# A helical minibinder against a Paracoccaceae toxin

The site on this Paracoccaceae toxin mixes hydrophobic side chains with arginines, lysines, histidines and exposed backbone, much of it in loops. A binder must cover the nonpolar surface without stranding the polar groups beside it. Here an 82-residue minibinder approaches it with two helices. All structures and binding outcomes below come from computation, and none from measurement.

Target: MTKTIKWNAEKEKQLEEDTTRSHVSFPDCVIAIEEGRVLNNLAHPTRENQRILILNIEDYAYVVPYVLEEDGSWFLKTVFPSRKHTALYLTREKP

Starting binder: QSMLENIREEFEENIADLRRQIEKLKAGESSDPEKLKRTAYKLIYQNTAIADEFADPFPELAAEVRELIRELKEALAAFEAQ

A model of the two together, with the target as the first chain:
Amino acid sequence: MTKTIKWNAEKEKQLEEDTTRSHVSFPDCVIAIEEGRVLNNLAHPTRENQRILILNIEDYAYVVPYVLEEDGSWFLKTVFPSRKHTALYLTREKP
Amino acid sequence: QSMLENIREEFEENIADLRRQIEKLKAGESSDPEKLKRTAYKLIYQNTAIADEFADPFPELAAEVRELIRELKEALAAFEAQ
């Protein structure tokens, strides 16, 4: 299924201007979503009509708050790495 | 464990990381000063994002993070000036 994914151009510029960051961009999030690397997709705990994606990007968990718009598109607000969600979703079980 | 509990713990661990980075920059000595600066910039970005997104449920933690970001920026500027 094709998902329409959008974001704010000024926020994208802010993310791209941080050259010292080993970090992901909004296009990196799109690739992860398209490749099915979604660890979870949750309701935002305090904001009505917002949701939280947890994405696996290069074996690390990223938190992506987004608005689910009326037309079904996902408007990404930001993306940041999460140590807690990495430990929660990406710690492998011993056989 | 709920999403809110995960975010609270993330704030608390990030506060510890911010304080450690401030102290490293204030010490003024590093075998890898570029790595020290990269870590500082990474912490500034990711903590600005979490504080902006989750200030409503955790206003006191978000305020503490924002103050530490301000202190980290000051320490970073002083480190770069030397």

Each mutant is compared with the parent sequence, the best design so far. Swaps are always in the binder.

## E10N/E53Q

On the first helix, E10 hydrogen-bonds to target S82 and the backbone of R83 and K84. On the second, E53 bonds to target H44 and forms salt bridges with R47 and K77. The mutant scores far below the parent sequence and has no reliable pose. Either swap could be responsible, though shortening E10 may put the backbone out of reach.

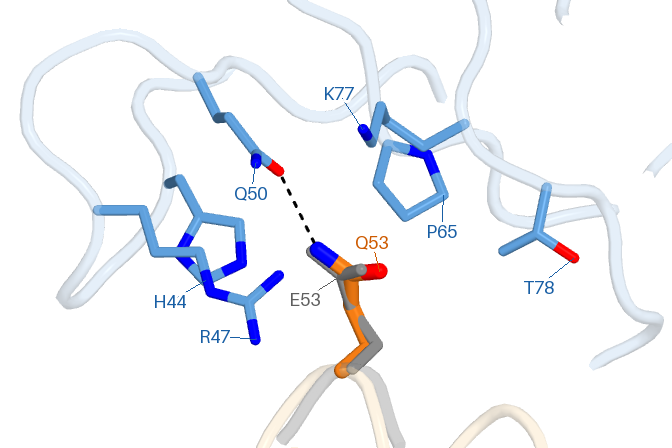
E53Q near target H44, R47 and K77, with the old side chain gray, the new one orange and target residues blue. Only one of the repeated predictions is pictured each time, with dashes for its possible hydrogen bonds; the text goes by what most predictions agree on, which may be fewer bonds.

## E9A/F54V

E9 pairs with target K84, while F54 rests against target H44, P45 and I52. This pair scores far below the parent sequence. No dependable placement emerges, plausibly because a salt bridge and a broad aromatic surface disappear together.

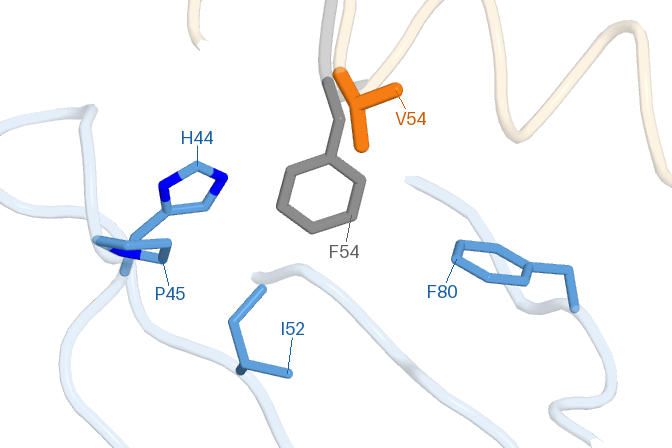
F54V laid onto the earlier pose, with target H44, P45, I52 and F80.

## E13M/Q46A

E13 forms salt bridges with target R83 and K84, and Q46 lies against target P81. The mutant scores above the parent sequence and replaces it. M13 packs along both basic residues, and A46 still meets P81. Arginine and lysine have hydrocarbon stems that may suit methionine, while proline offers a polar side chain little.

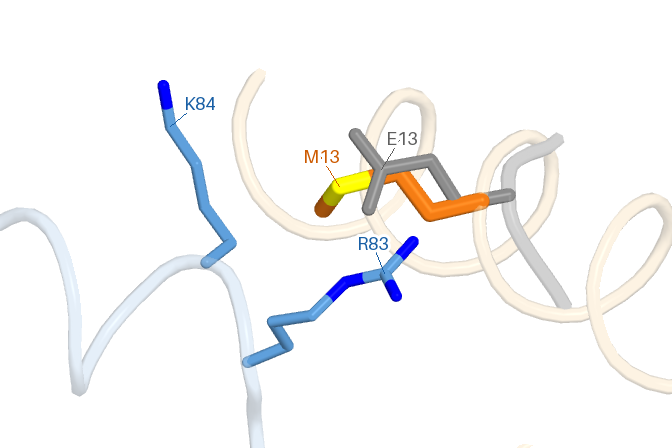
E13M beside target R83 and K84.

## A49N/E53R

A49 touches target F80, and E53 engages target H44, R47 and P65. Together the swaps score far below the parent sequence. The pose is uncertain, but arginine could repel R47, and asparagine may fit poorly against F80.

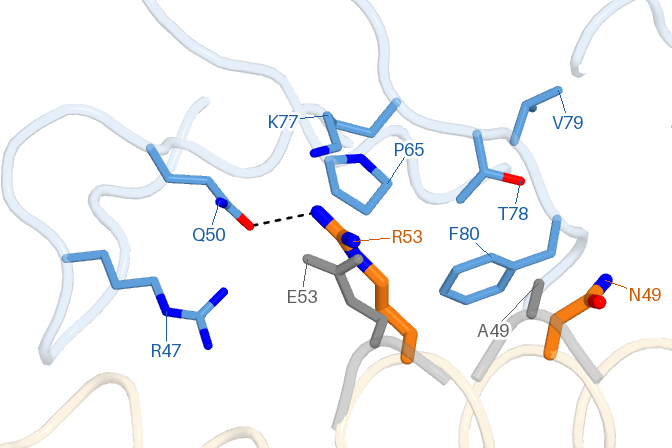
E53R and A49N near target R47, P65, K77 and F80.

## M3T/F54Y

M3 contacts target P45, I52 and H85, while F54 contacts target H44, P45, I52 and F80. The result scores far below the parent sequence. T3 reaches only P45, and Y54 loses F80. Threonine probably leaves hydrophobic surface uncovered, and the tyrosine hydroxyl may be hard to accommodate.

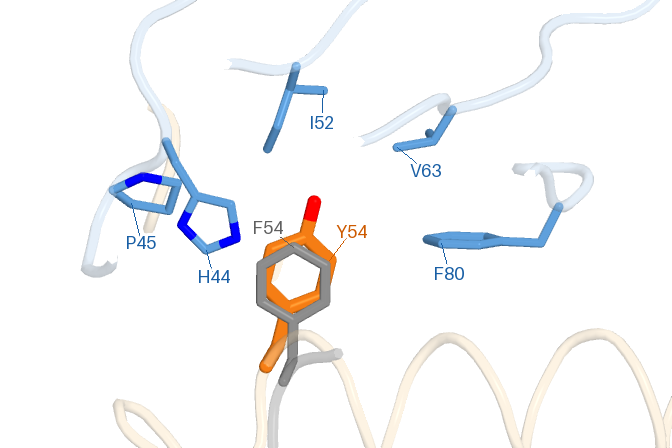
F54Y among target H44, P45, I52 and F80.

## Y41K/D56E

Y41 leans on target T20, whereas D56, in the loop after the second helix, has no steady partner. Scoring above the parent sequence, this mutant is carried forward. K41 only grazes target D18 and T20, but E56 forms a salt bridge with target R47. Glutamate's extra methylene may supply the reach, although neither swap is tested alone.

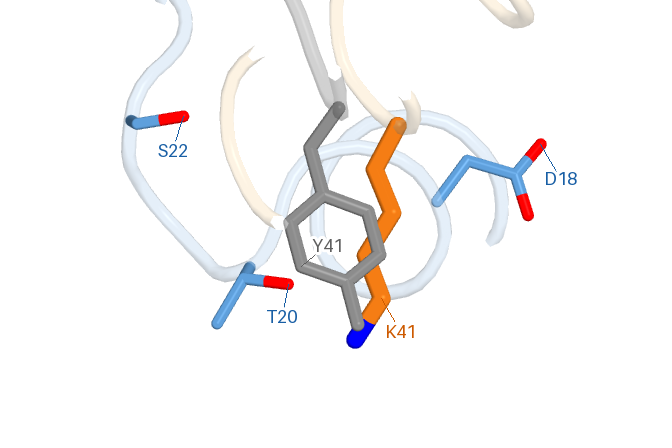
Y41K near target D18, T20 and S22.

## L4I/E9N

L4 sits against target P45, and E9 bridges to target K84. The mutant scores below the parent sequence. I4 and N9 keep the same neighbors, but neutral asparagine cannot form the salt bridge, a possible source of the decline.

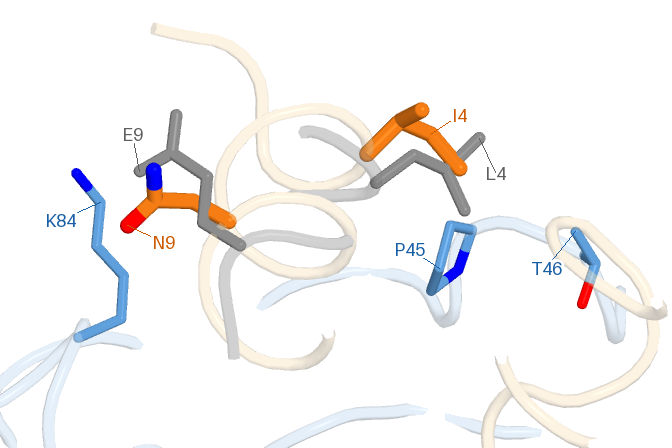
L4I and E9N with target P45, T46 and K84.

## K42H/D52W

On the second helix, K42 touches target S22, and D52 has a backbone hydrogen bond with target R47. These swaps score far below the parent sequence. H42 now meets target H23, W52 keeps the bond, and binder E53 loses its bridge to target K77. Such modest changes do not explain so large a drop.

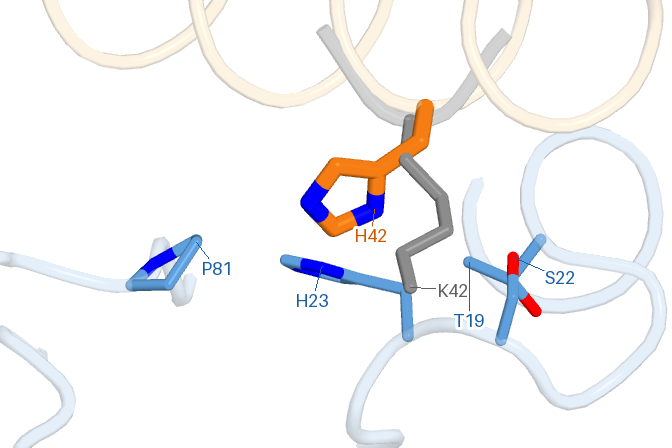
K42H near target S22, H23 and P81.

## N6L/E9Y

N6 and E9 both lie against target K84, with E9 also pairing with its charge. The mutant scores far below the parent sequence. L6 packs against K84 and target H85, and Y9 against K84. The added nonpolar surface may be poor compensation for the lost salt bridge.

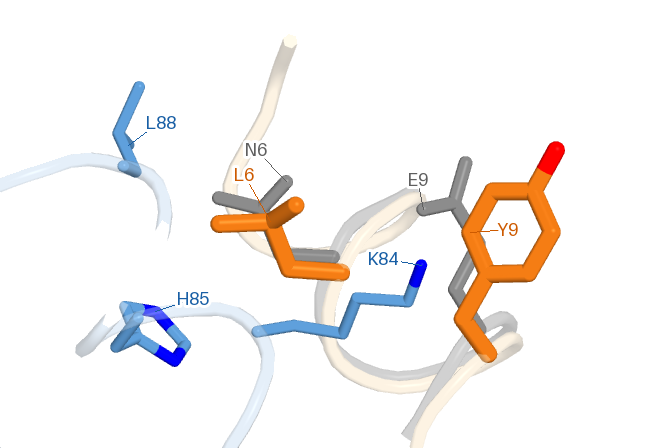
N6L and E9Y beside target K84, H85 and L88.

## M3F/Y45H

M3 covers target L42, P45, I52 and H85. Y45 touches target L15, D18, T19 and H23, and hydrogen-bonds to T78 and the V79 backbone. This combination scores above the parent sequence and takes its place. F3 keeps methionine's partners and adds target I54, while the smaller H45 retains L15 and the V79 bond. Phenylalanine may fill the hydrophobic patch more fully, though histidine could also contribute.

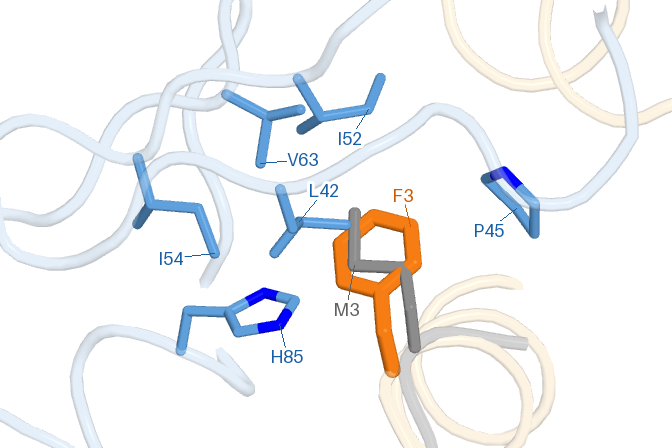
M3F against target L42, P45, I52, I54 and H85.

## E10K/K42R

E10 binds target S82 and the backbone of R83 and K84, while K42 only brushes target D18, T19 and S22. The pair scores below the parent sequence. R42 contacts D18. K10 turns to target F80 and the P81 backbone, and binder M13 loses R83 and K84. Lysine cannot accept hydrogen bonds as glutamate does, which probably unsettles this region.

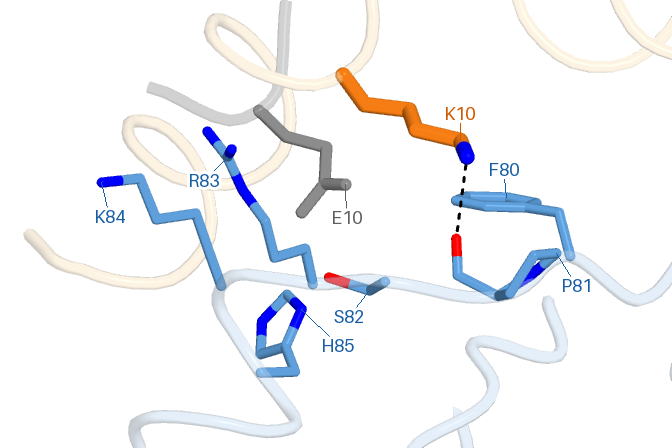
E10K near target F80, P81, S82, R83 and K84.

## A49G/F54M

A49 meets target F80, and F54 lies over target H44, P45 and I52. The mutant scores far below the parent sequence, with no convincing pose. Glycine removes a methyl group and tends to weaken helices, while flexible methionine may be a poor substitute for a flat ring.

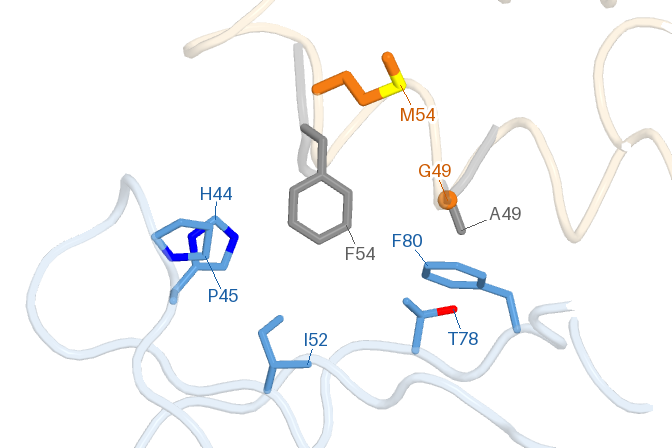
F54M and A49G laid onto the earlier pose, with target H44, P45, I52 and F80.

## E9L/E10R

E9 pairs with target K84, and E10 bonds to the target's S82–K84 stretch. Changing both scores far below the parent sequence. The binder cannot be placed reliably, perhaps because it now presents a positive charge to a basic segment where it had offered acids.

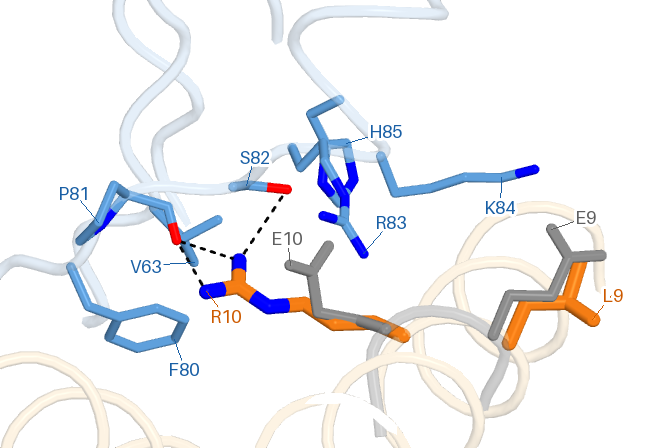
E10R and E9L near target S82, R83, K84 and H85.

## F3Q/N6G

F3 spans target L42, P45, I52, I54 and H85, and N6 touches target K84. This mutant scores far below the parent sequence. Q3 bonds to the target's A43 backbone but packs only against P45, and G6 scarcely reaches K84. The new bond probably cannot repay the lost hydrophobic cover, and glycine may loosen the helix.

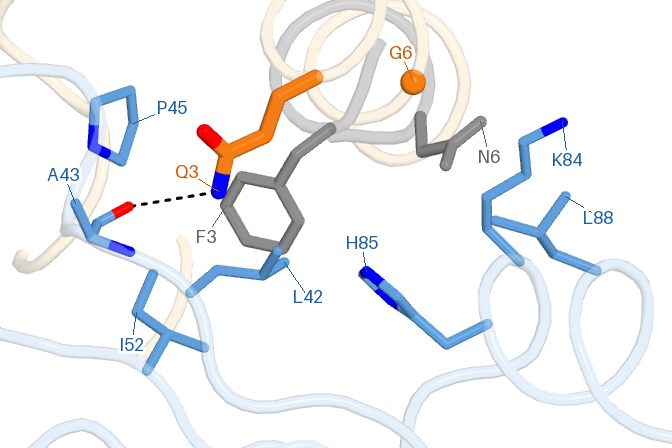
F3Q and N6G with target A43, P45, I52, K84 and H85.

## H45I/F54N

H45 contacts target L15 and bonds to the V79 backbone, while F54 covers target H44, P45 and I52. The swaps score far below the parent sequence. In a shifted pose, I45 keeps L15 but lacks the bond, and N54 merely skims target F80. Both losses could contribute, since isoleucine has no polar group and asparagine little hydrophobic surface.

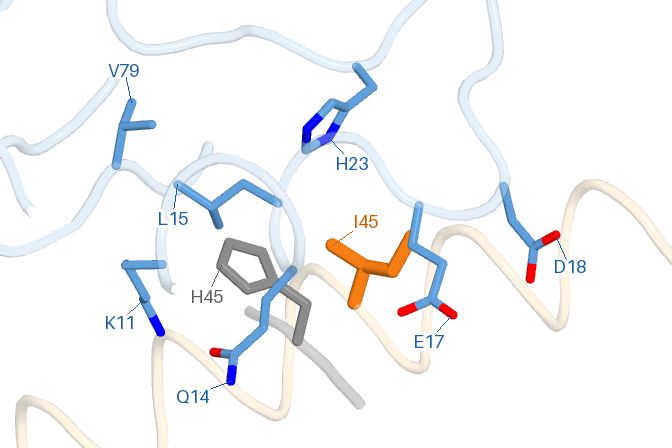
H45I near target L15, H23 and V79.

## I50L/E53Q

I50 packs against target F80. E53 contacts target H44 and P65 and bridges to R47 and K77. The mutant scores above the parent sequence and is kept. L50 stays on F80, and Q53 retains H44 and P65 without the salt bridges, while binder E56 still pairs with R47. Leucine may suit the helix better, and glutamine may be easier to bury than glutamate. E53Q also appeared in the much poorer E10N mutant, which points toward E10N as the problem there, although that parent lacked E56.

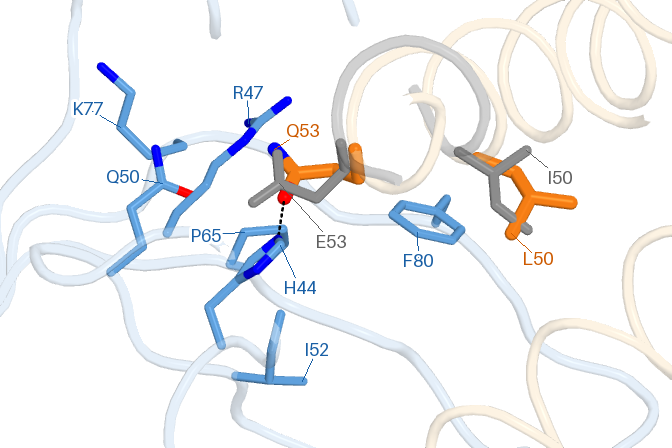
E53Q and I50L near target H44, R47, P65 and F80.

## The resulting design

The best design carries M3F/E13M/Y41K/Y45H/Q46A/I50L/E53Q/D56E. It scores far above the starting binder, and its interface is predicted with confidence.

Final binder: QSFLENIREEFEMNIADLRRQIEKLKAGESSDPEKLKRTAKKLIHANTALADQFAEPFPELAAEVRELIRELKEALAAFEAQ

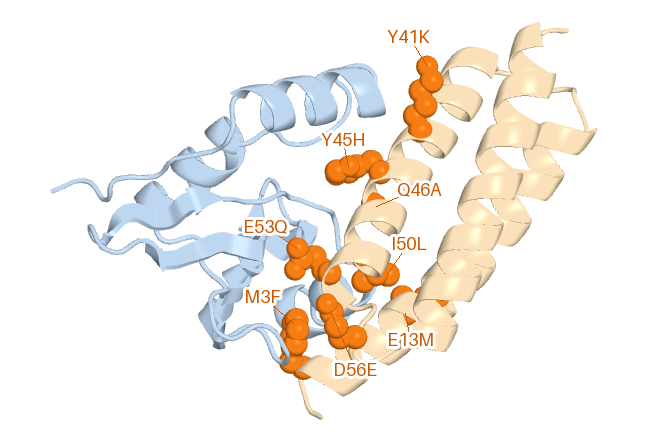
The final complex, with the target pale blue, the binder pale orange and side chains changed from the start as orange spheres.

## What this target wants

Every swap came with a partner, so these preferences are inferences. The predictions favor phenylalanine at binder position 3, over target L42, P45, I52 and I54, and at binder position 54, against target H44 and P45. Against target F80 and P81, they favor nonpolar binder residues: alanine at 46 and 49, leucine at 50.

Charge appears most useful in particular places. The favored binder has E9 beside target K84, E10 at the target's S82–K84 hydrogen-bonding groups, and E56 beside target R47. Binder position 13 accepts methionine, and 53 accepts glutamine bonded to target H44. Binder position 45 suits a ring able to bond to the target's V79 backbone.

The predictions argue against removing the acids at binder positions 9 and 10, placing positive charge at 10 or 53, introducing helical glycines, or putting smaller or more polar side chains at 3 and 54.